Scientist: An aspartate stands out at the edge of a site rich in alanine and leucine. It belongs to our target, a bacterial DUF433 domain-containing protein.

The target sequence is: MSRLERIVIDPEVVHGRPRVRGTRMRVTDVLSLLAAGAAESEILQNYPYLTADDIKACLEYAAAQADHAVLIAS

The starting minibinder, 86 residues long, is: DNNENELDDEEFEEFVEFVTEVVGLLNKYLIKLKERTGSKAAKAKIESLLSSLRELVKALAKKDKKKAQKLFKNIIRTIIEMMESQ

Predicted complex (target, then binder):
């Protein structure tokens, strides 16, 4: 599964904020754990329903928001 | 409107709000990562990323959409590469 497919938006879940598929963890929740100084391994221990690819997917999703207009770059 | 390739004002505002929040989180993350990294080369790369974040903030304030998009993607790509190379 591509990393971006791990991020979903559902108006009925967490107020329509992007989240990791199958969880209520928002993209910004995961990034906030990194900002607080948690190592990737600590995050995976404390949130066993997350995978390393989910953490990287949050970063890739953020980058993809900047890249909505891929056609503009061409 | 007849400009098919341009974000409308609402779309751009939402982009700026999201990116501003992420930039703040990435700045905190990079500062903490630099503090716990022993490698001189890794510290230099992190300092370059922090400088790029400051340039991104300037580009967002100037509404330089293309530069902001490019900087943000490059910053994120570099962070992911650092995470994968540990």
């Amino acid at each position: 599964m591509s990393r971006l497919e791990r991020i979903v938006i559902d108006p009925e879940v967490v107020h329509g904020r992007p989240r990791v598929r199958g969880t209520r963890m928002r993209v910004t929740d995961v990034l906030s754990l990194l900002a607080a100084g948690a190592a990737e391994s600590e995050i995976l221990q404390n949130y066993p329903y997350l995978t390393a690819d989910d953490i990287k997917a949050c970063l890739e999703y953020a980058a993809a928001q900047a890249d909505h207009a891929v056609l503009i770059a061409s | 409107d007849n400009n098919e390739n341009e974000l409308d004002d609402e779309e751009f505002e939402e982009f700026v709000e999201f990116v501003t929040e992420v930039v703040g989180l990435l700045n905190k993350y990079l500062i903490k990562l630099k503090e716990r990294t022993g490698s001189k080369a890794a510290k230099a790369k992190i300092e370059s990323l922090l400088s790029s974040l400051r340039e991104l903030v300037k580009a967002l304030a100037k509404k330089d959409k293309k530069k902001a998009q490019k900087l943000f993607k490059n910053i994120i790509r570099t962070i992911i590469e650092m995470m994968e190379s540990q």

How do they meet?

Colleague: The structures and binding effects here are all predictions, not measurements. Binder helix 1 lies across the target's Leu31, Ala35 and Ala62. Helix 3 covers target Leu59, Ala63 and Ala66, with salt bridges from binder Lys73 to that aspartate, Asp67, and from binder Glu84 to target Arg3. Each variant alters the best binder so far, the baseline, and is compared with it.

Scientist: Does V22Y with K32F impair binding?

Colleague: Yes, predicted binding is severely impaired. Binder Val22 sits against target Leu31 and Ala62, and binder Lys32 against target Ala35 through Gly37. The variant has no reliable placement. Tyrosine may be too bulky for valine's space, though either change could be responsible.

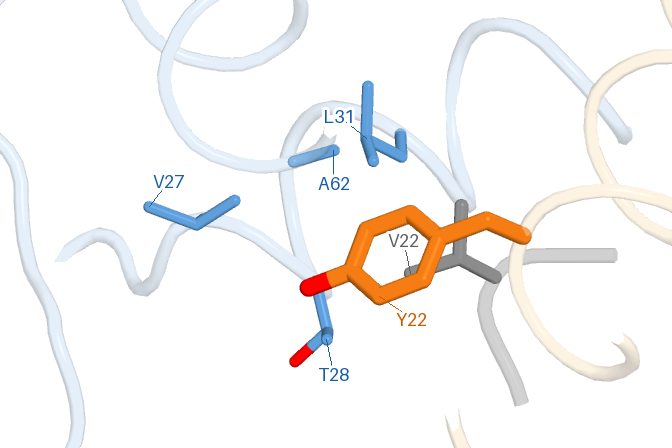
V22Y near target Val27, Thr28, Leu31 and Ala62, with the old side chain gray, the new one orange and target residues blue. Here and below, any dashes link polar atoms that lie close in one sampled model; some don't hold up in repeat predictions, and the text doesn't count them.

Scientist: What does L26R with K66L do to the interaction?

Colleague: It loosens the modelled interaction greatly. Binder Leu26 only grazes target Leu59, and binder Lys66 has no lasting target contact, yet no dependable arrangement emerges. Perhaps arginine's charge disturbs nonpolar packing around position 26.

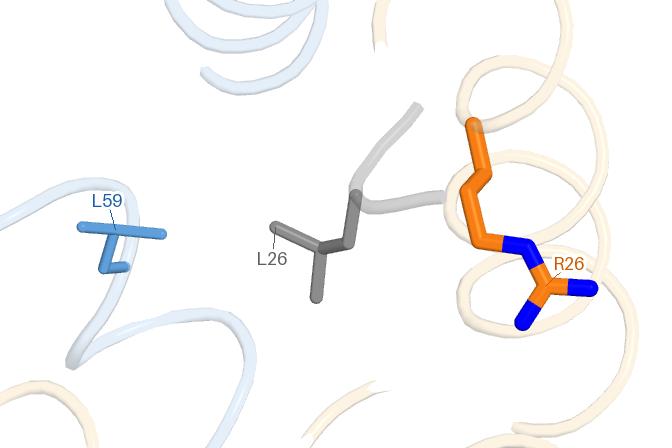
L26R near target Leu59, with the variant overlaid on the baseline's pose.

Scientist: Suppose F18H and E21R go into helix 1. What happens?

Colleague: Binding would likely improve, and both enter the baseline. Binder Phe18 rests on target Thr28, Tyr61, Ala62 and Gln65. Histidine instead meets Ala62, Gln65 and Ala66, and hydrogen-bonds to the Ala62 backbone. Binder Arg21 only brushes target Thr28, where glutamate packed. A smaller ring that both packs and bonds may suit this spot, since alanine leaves its backbone accessible, but the changes aren't tested separately.

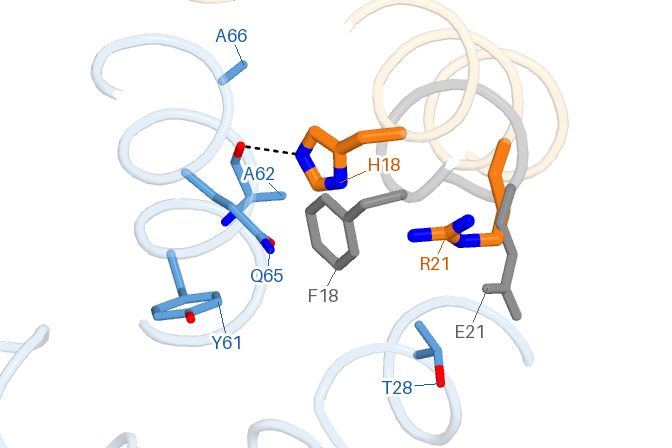
F18H and E21R with target Thr28, Tyr61, Ala62, Gln65 and Ala66.

Scientist: Is R36Q with K73Q neutral for binding?

Colleague: No, it's predicted to be very detrimental. Binder Gln36 keeps arginine's hydrogen bond to the target's Gly37 backbone but loses its contact with Ala39. Binder Gln73 just skims target Ala63 and Asp67. Being uncharged, it can't replace lysine's salt bridge, a plausible cause of the drop.

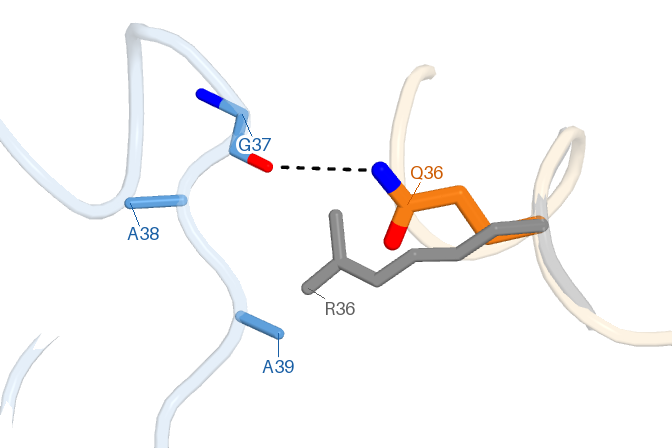
R36Q beside target Gly37, Ala38 and Ala39.

Scientist: Is K65D with K73Q a gain or a loss, in your view?

Colleague: A large loss, by prediction. Binder position 65 has no steady partner on the target either way. Gln73 now hydrogen-bonds to target Asp67, while binder His18 leaves target Ala62 and bonds to Gln65. Both variants with K73Q fare badly, suggesting that the charge pair matters, though each carries another change.

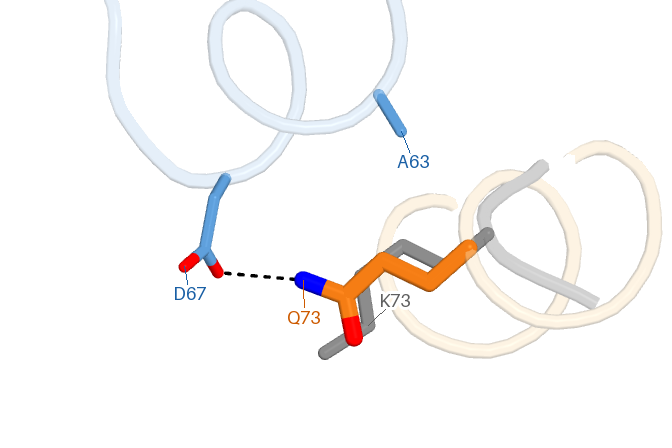
K73Q with target Ala63 and Asp67.

Scientist: Can you tell me whether E11G with K32R damages the interface?

Colleague: No, binding likely holds, and the baseline stays. Glycine gives up binder Glu11's faint contact with target Val70. Binder Arg32 lies against target Gly37 as lysine does, and hydrogen-bonds to the Ala36 backbone where lysine only packed. Another long, positive side chain seems acceptable at this helix end.

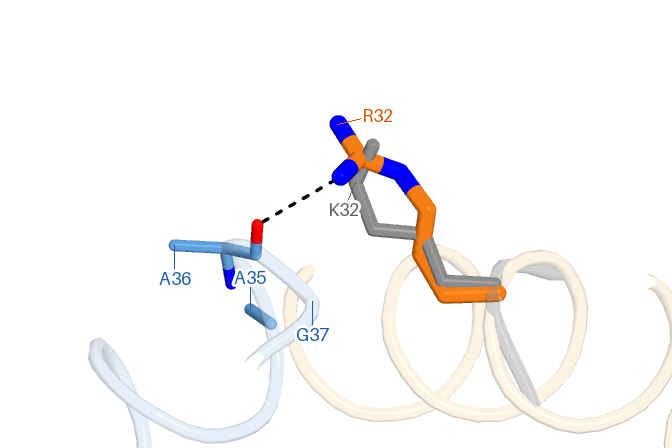
K32R beside target Ala35, Ala36 and Gly37.

Scientist: Does E11R with F12Y impair binding?

Colleague: No, it improves predicted binding, so both join the baseline. Binder position 11 trades a glancing contact with target Val70 for one with Ala69, and neither ring at position 12 steadily touches the target. The contacts don't explain this gain.

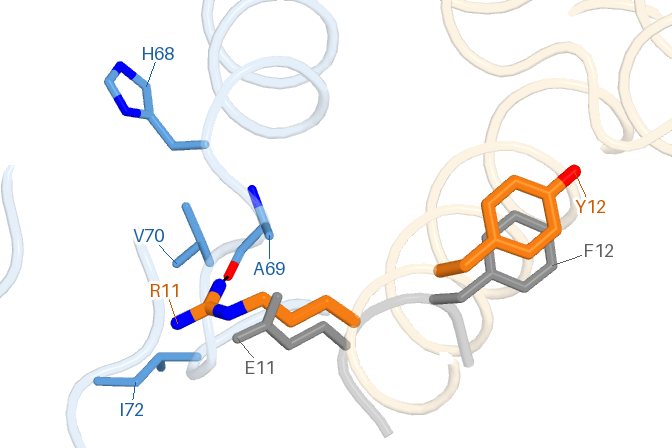
E11R and F12Y with target His68, Ala69, Val70 and Ile72.

Scientist: Say what H18V with Y29V does to the interaction.

Colleague: It's expected to loosen it drastically. In the baseline, binder His18 bonds to the target's Ala62 backbone, and binder Tyr29 leans on target Leu34. The variant can't be placed with confidence. Valine's short side chain can't hydrogen-bond and is a modest helix former, which could hurt at either position.

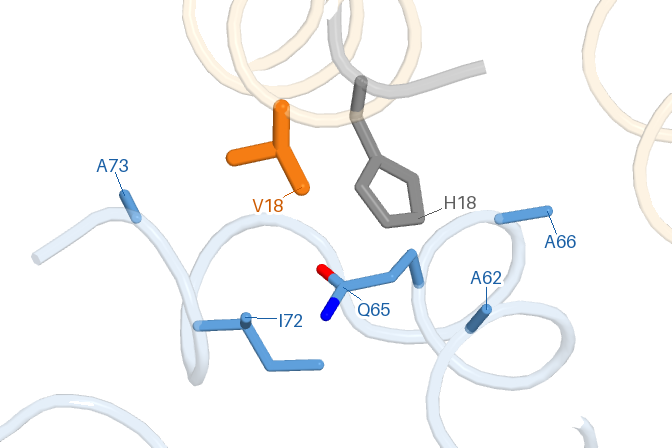
H18V with target Ala62, Gln65, Ala66, Ile72 and Ala73.

Scientist: Suppose Y29K and K32T are introduced. What happens to binding?

Colleague: It would probably weaken sharply. The binder gives up the ring against target Leu34 and the long side chain reaching target Ala36 and Gly37. The new contacts are too uncertain to describe. Tyr29 is again replaced in a losing pair, which hints that its packing matters.

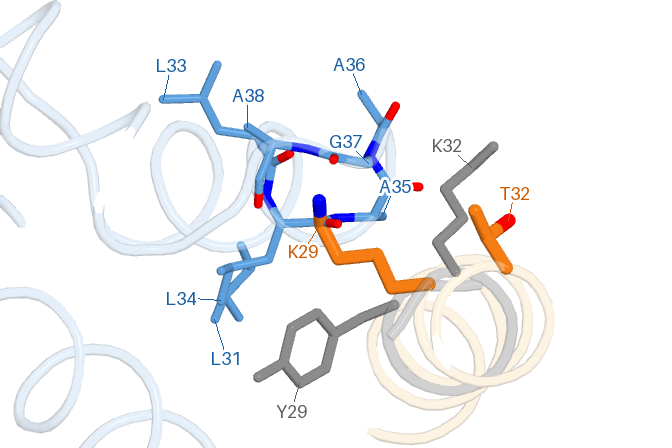
Y29K and K32T overlaid on the baseline's pose, near target Leu34, Ala35, Ala36 and Gly37.

Scientist: Is I76T with I79L, in helix 3, neutral?

Colleague: No, the computed effect is strongly detrimental. Binder Ile76 covers target Leu59, Ala62 and Ala63, whereas threonine hydrogen-bonds to the backbone of Ala63 and Ala64. Binder Leu79 presses on target Leu59, which isoleucine only grazed. The binder shifts, and its His18 loses target Ala62 and Ala66 while bonding to Gln65. New hydrogen bonds apparently don't repay the lost nonpolar fit.

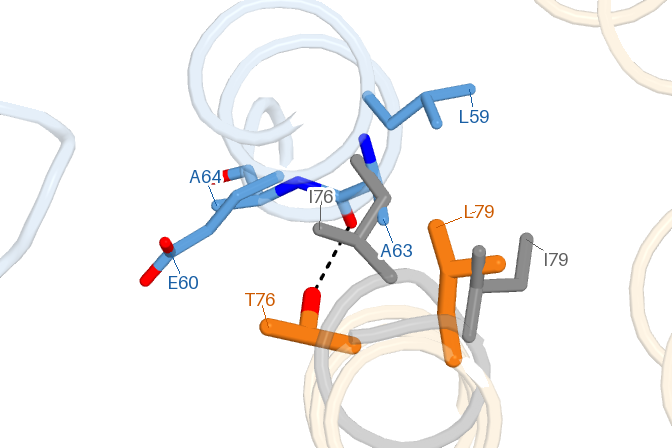
I76T and I79L near target Leu59, Glu60, Ala63 and Ala64, with the old binder overlaid on the new pose.

Scientist: Would you call H18E with K32G a gain or a loss?

Colleague: A heavy predicted loss. Binder Glu18 lacks histidine's bond to target Ala62 and scarcely reaches target Thr28 and Gln65. Binder Gly32 lets go of target Ala36 and Gly37. Glutamate can't donate a hydrogen bond to a backbone carbonyl, and glycine may destabilize helix 1. Packing gained elsewhere along that helix doesn't compensate.

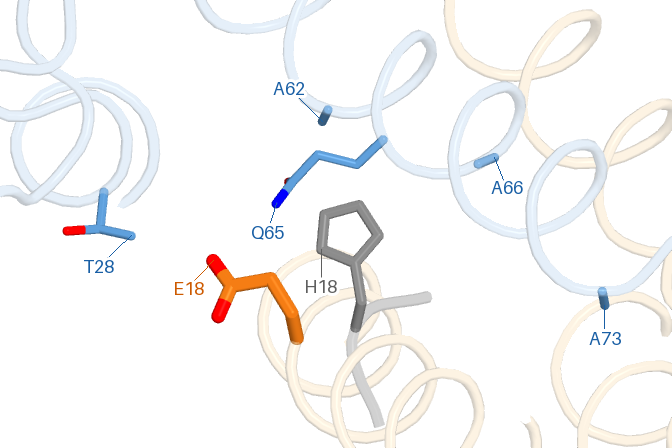
H18E with target Thr28, Ala62, Gln65, Ala66 and Ala73.

Scientist: Does E17R with L56T damage the interface?

Colleague: No, it likely benefits binding, and the baseline takes both. Binder position 17 is in helix 1 and position 56 in helix 2, and neither holds a target contact before or after. The effect may be indirect, through charge or folding, but the contacts offer no explanation.

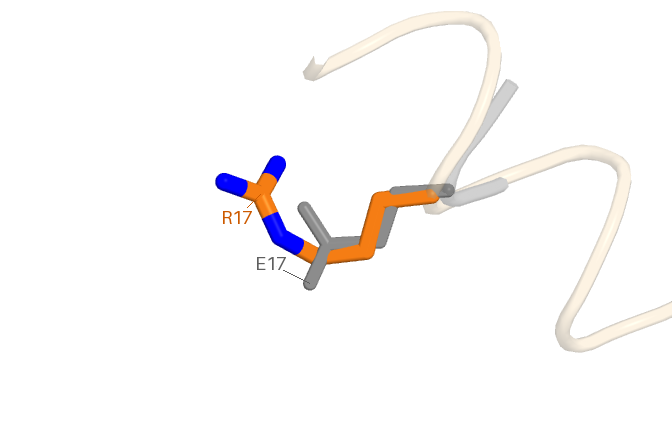
E17R, with no target residue close enough to draw.

Scientist: Does F15M with L25Q impair binding?

Colleague: No, predicted binding is left about the same, and neither is kept. Binder Met15 retains phenylalanine's contact with target Ala66 and adds Ala69. Binder Gln25 packs against target Leu31 and Ala35 like leucine, and hydrogen-bonds to target Ser32. That bond may only offset the cost of taking glutamine out of water.

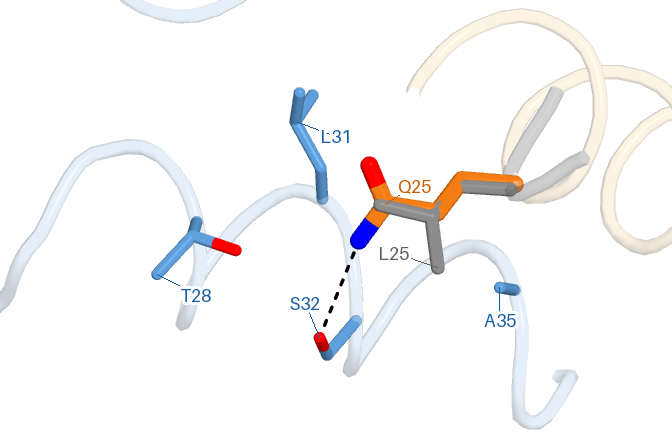
L25Q with target Thr28, Leu31, Ser32 and Ala35.

Scientist: What does E14P with L25Q do to the interaction?

Colleague: Nothing notable; the modelled interaction holds, and the baseline stands. Binder Pro14 touches target Leu71 as glutamate does, and binder Gln25 repeats its packing and its bond to target Ser32. Proline often disrupts helices, but seems tolerated this early in helix 1.

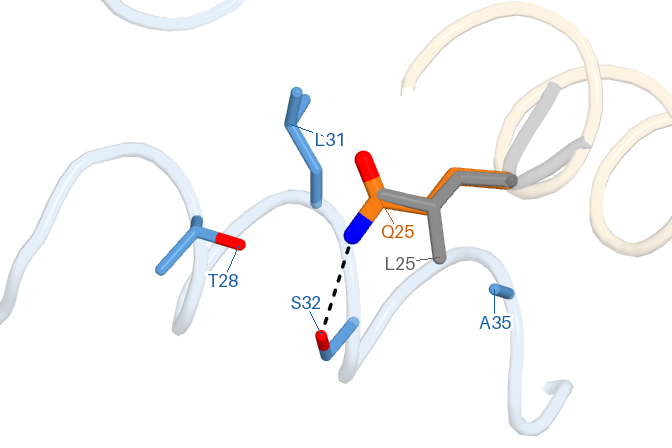
L25Q beside target Thr28, Leu31, Ser32 and Ala35.

Scientist: Suppose the binder takes F15L and I76F. What then?

Colleague: Binding would probably be much weaker. Binder Leu15 keeps target Ala66 and adds Val70, while binder Phe76 meets the same target Leu59, Ala62 and Ala63 as isoleucine. However, binder Phe72 loses target Ala62, and binder Glu14 loses target Leu71. The larger ring may crowd its neighbors, although F15L could contribute.

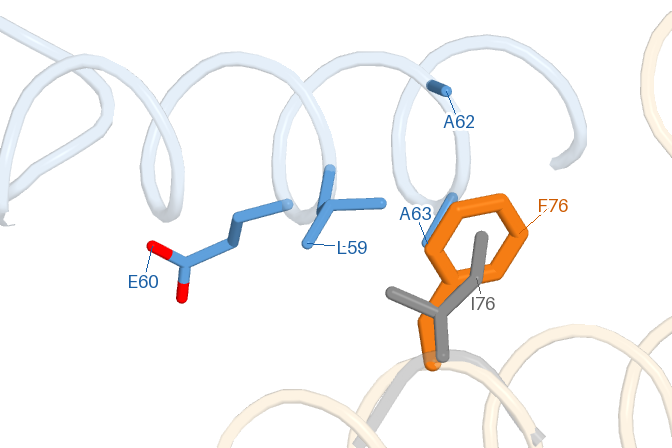
I76F with target Leu59, Glu60, Ala62 and Ala63.

Scientist: Is L25E with F72W neutral as far as binding goes?

Colleague: No, it's predicted to be highly detrimental, leaving no trustworthy bound arrangement. Binder Leu25 lies on target Leu31 and Ala35, and binder Phe72 on target Ala62, Ala63 and Ala66. Glutamate may be harder to bury than neutral glutamine, and tryptophan may overfill phenylalanine's place.

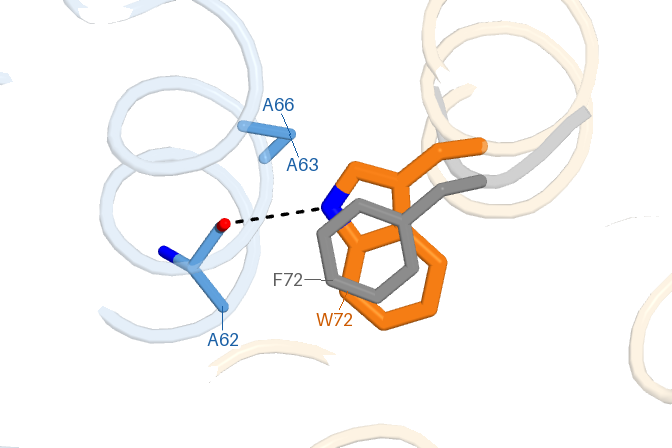
F72W with target Ala62, Ala63 and Ala66.

Scientist: Which design comes out best?

Colleague: The one carrying E11R, F12Y, E17R, F18H, E21R and L56T. Its predicted binding is far better than the starting design's, and its interface is confidently modelled.

Its sequence is: DNNENELDDERYEEFVRHVTRVVGLLNKYLIKLKERTGSKAAKAKIESLLSSLRETVKALAKKDKKKAQKLFKNIIRTIIEMMESQ

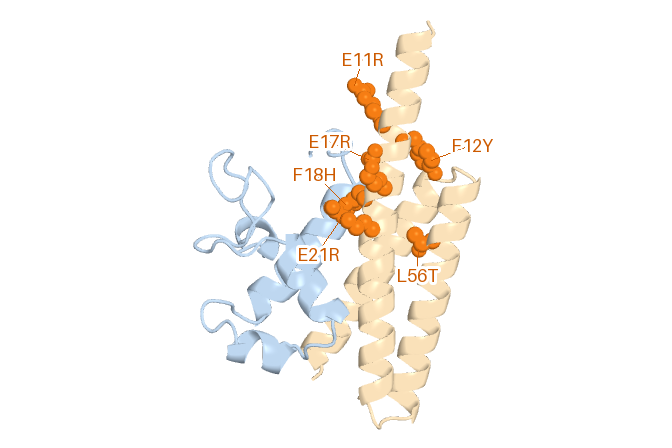
The final complex, with the target pale blue, the binder pale orange and side chains that differ from the start as orange spheres.

Scientist: So what does this target want from a binder?

Colleague: The predictions favor a closely fitted nonpolar center, with binder Phe72 and Ile76 over the patch formed by target Leu59, Ala62, Ala63 and Ala66. Binder Ile80 and Met83 extend that packing, though neither is varied. Along helix 1, they favor a hydrogen-bonding ring, His18, at the target's Ala62 backbone, and Tyr29 against target Leu34. Binder position 25 accepts leucine or glutamine, and position 32 lysine or arginine. Around the rim, the favored binder keeps Lys73 paired with target Asp67, Arg36 at the target's Gly37 backbone, and the untested Glu84 paired with target Arg3.

Because the changes come in pairs, the cautions are inferences. The predictions disfavor binders with bigger rings at 22, 72 or 76, threonine at 76, glutamate at 25, arginine at 26, valine or glutamate at 18, no ring at 29, or no positive charge at 73. An added hydrogen bond is no guarantee of a predicted gain, so preserve the nonpolar fit and the salt bridge to target Asp67 first.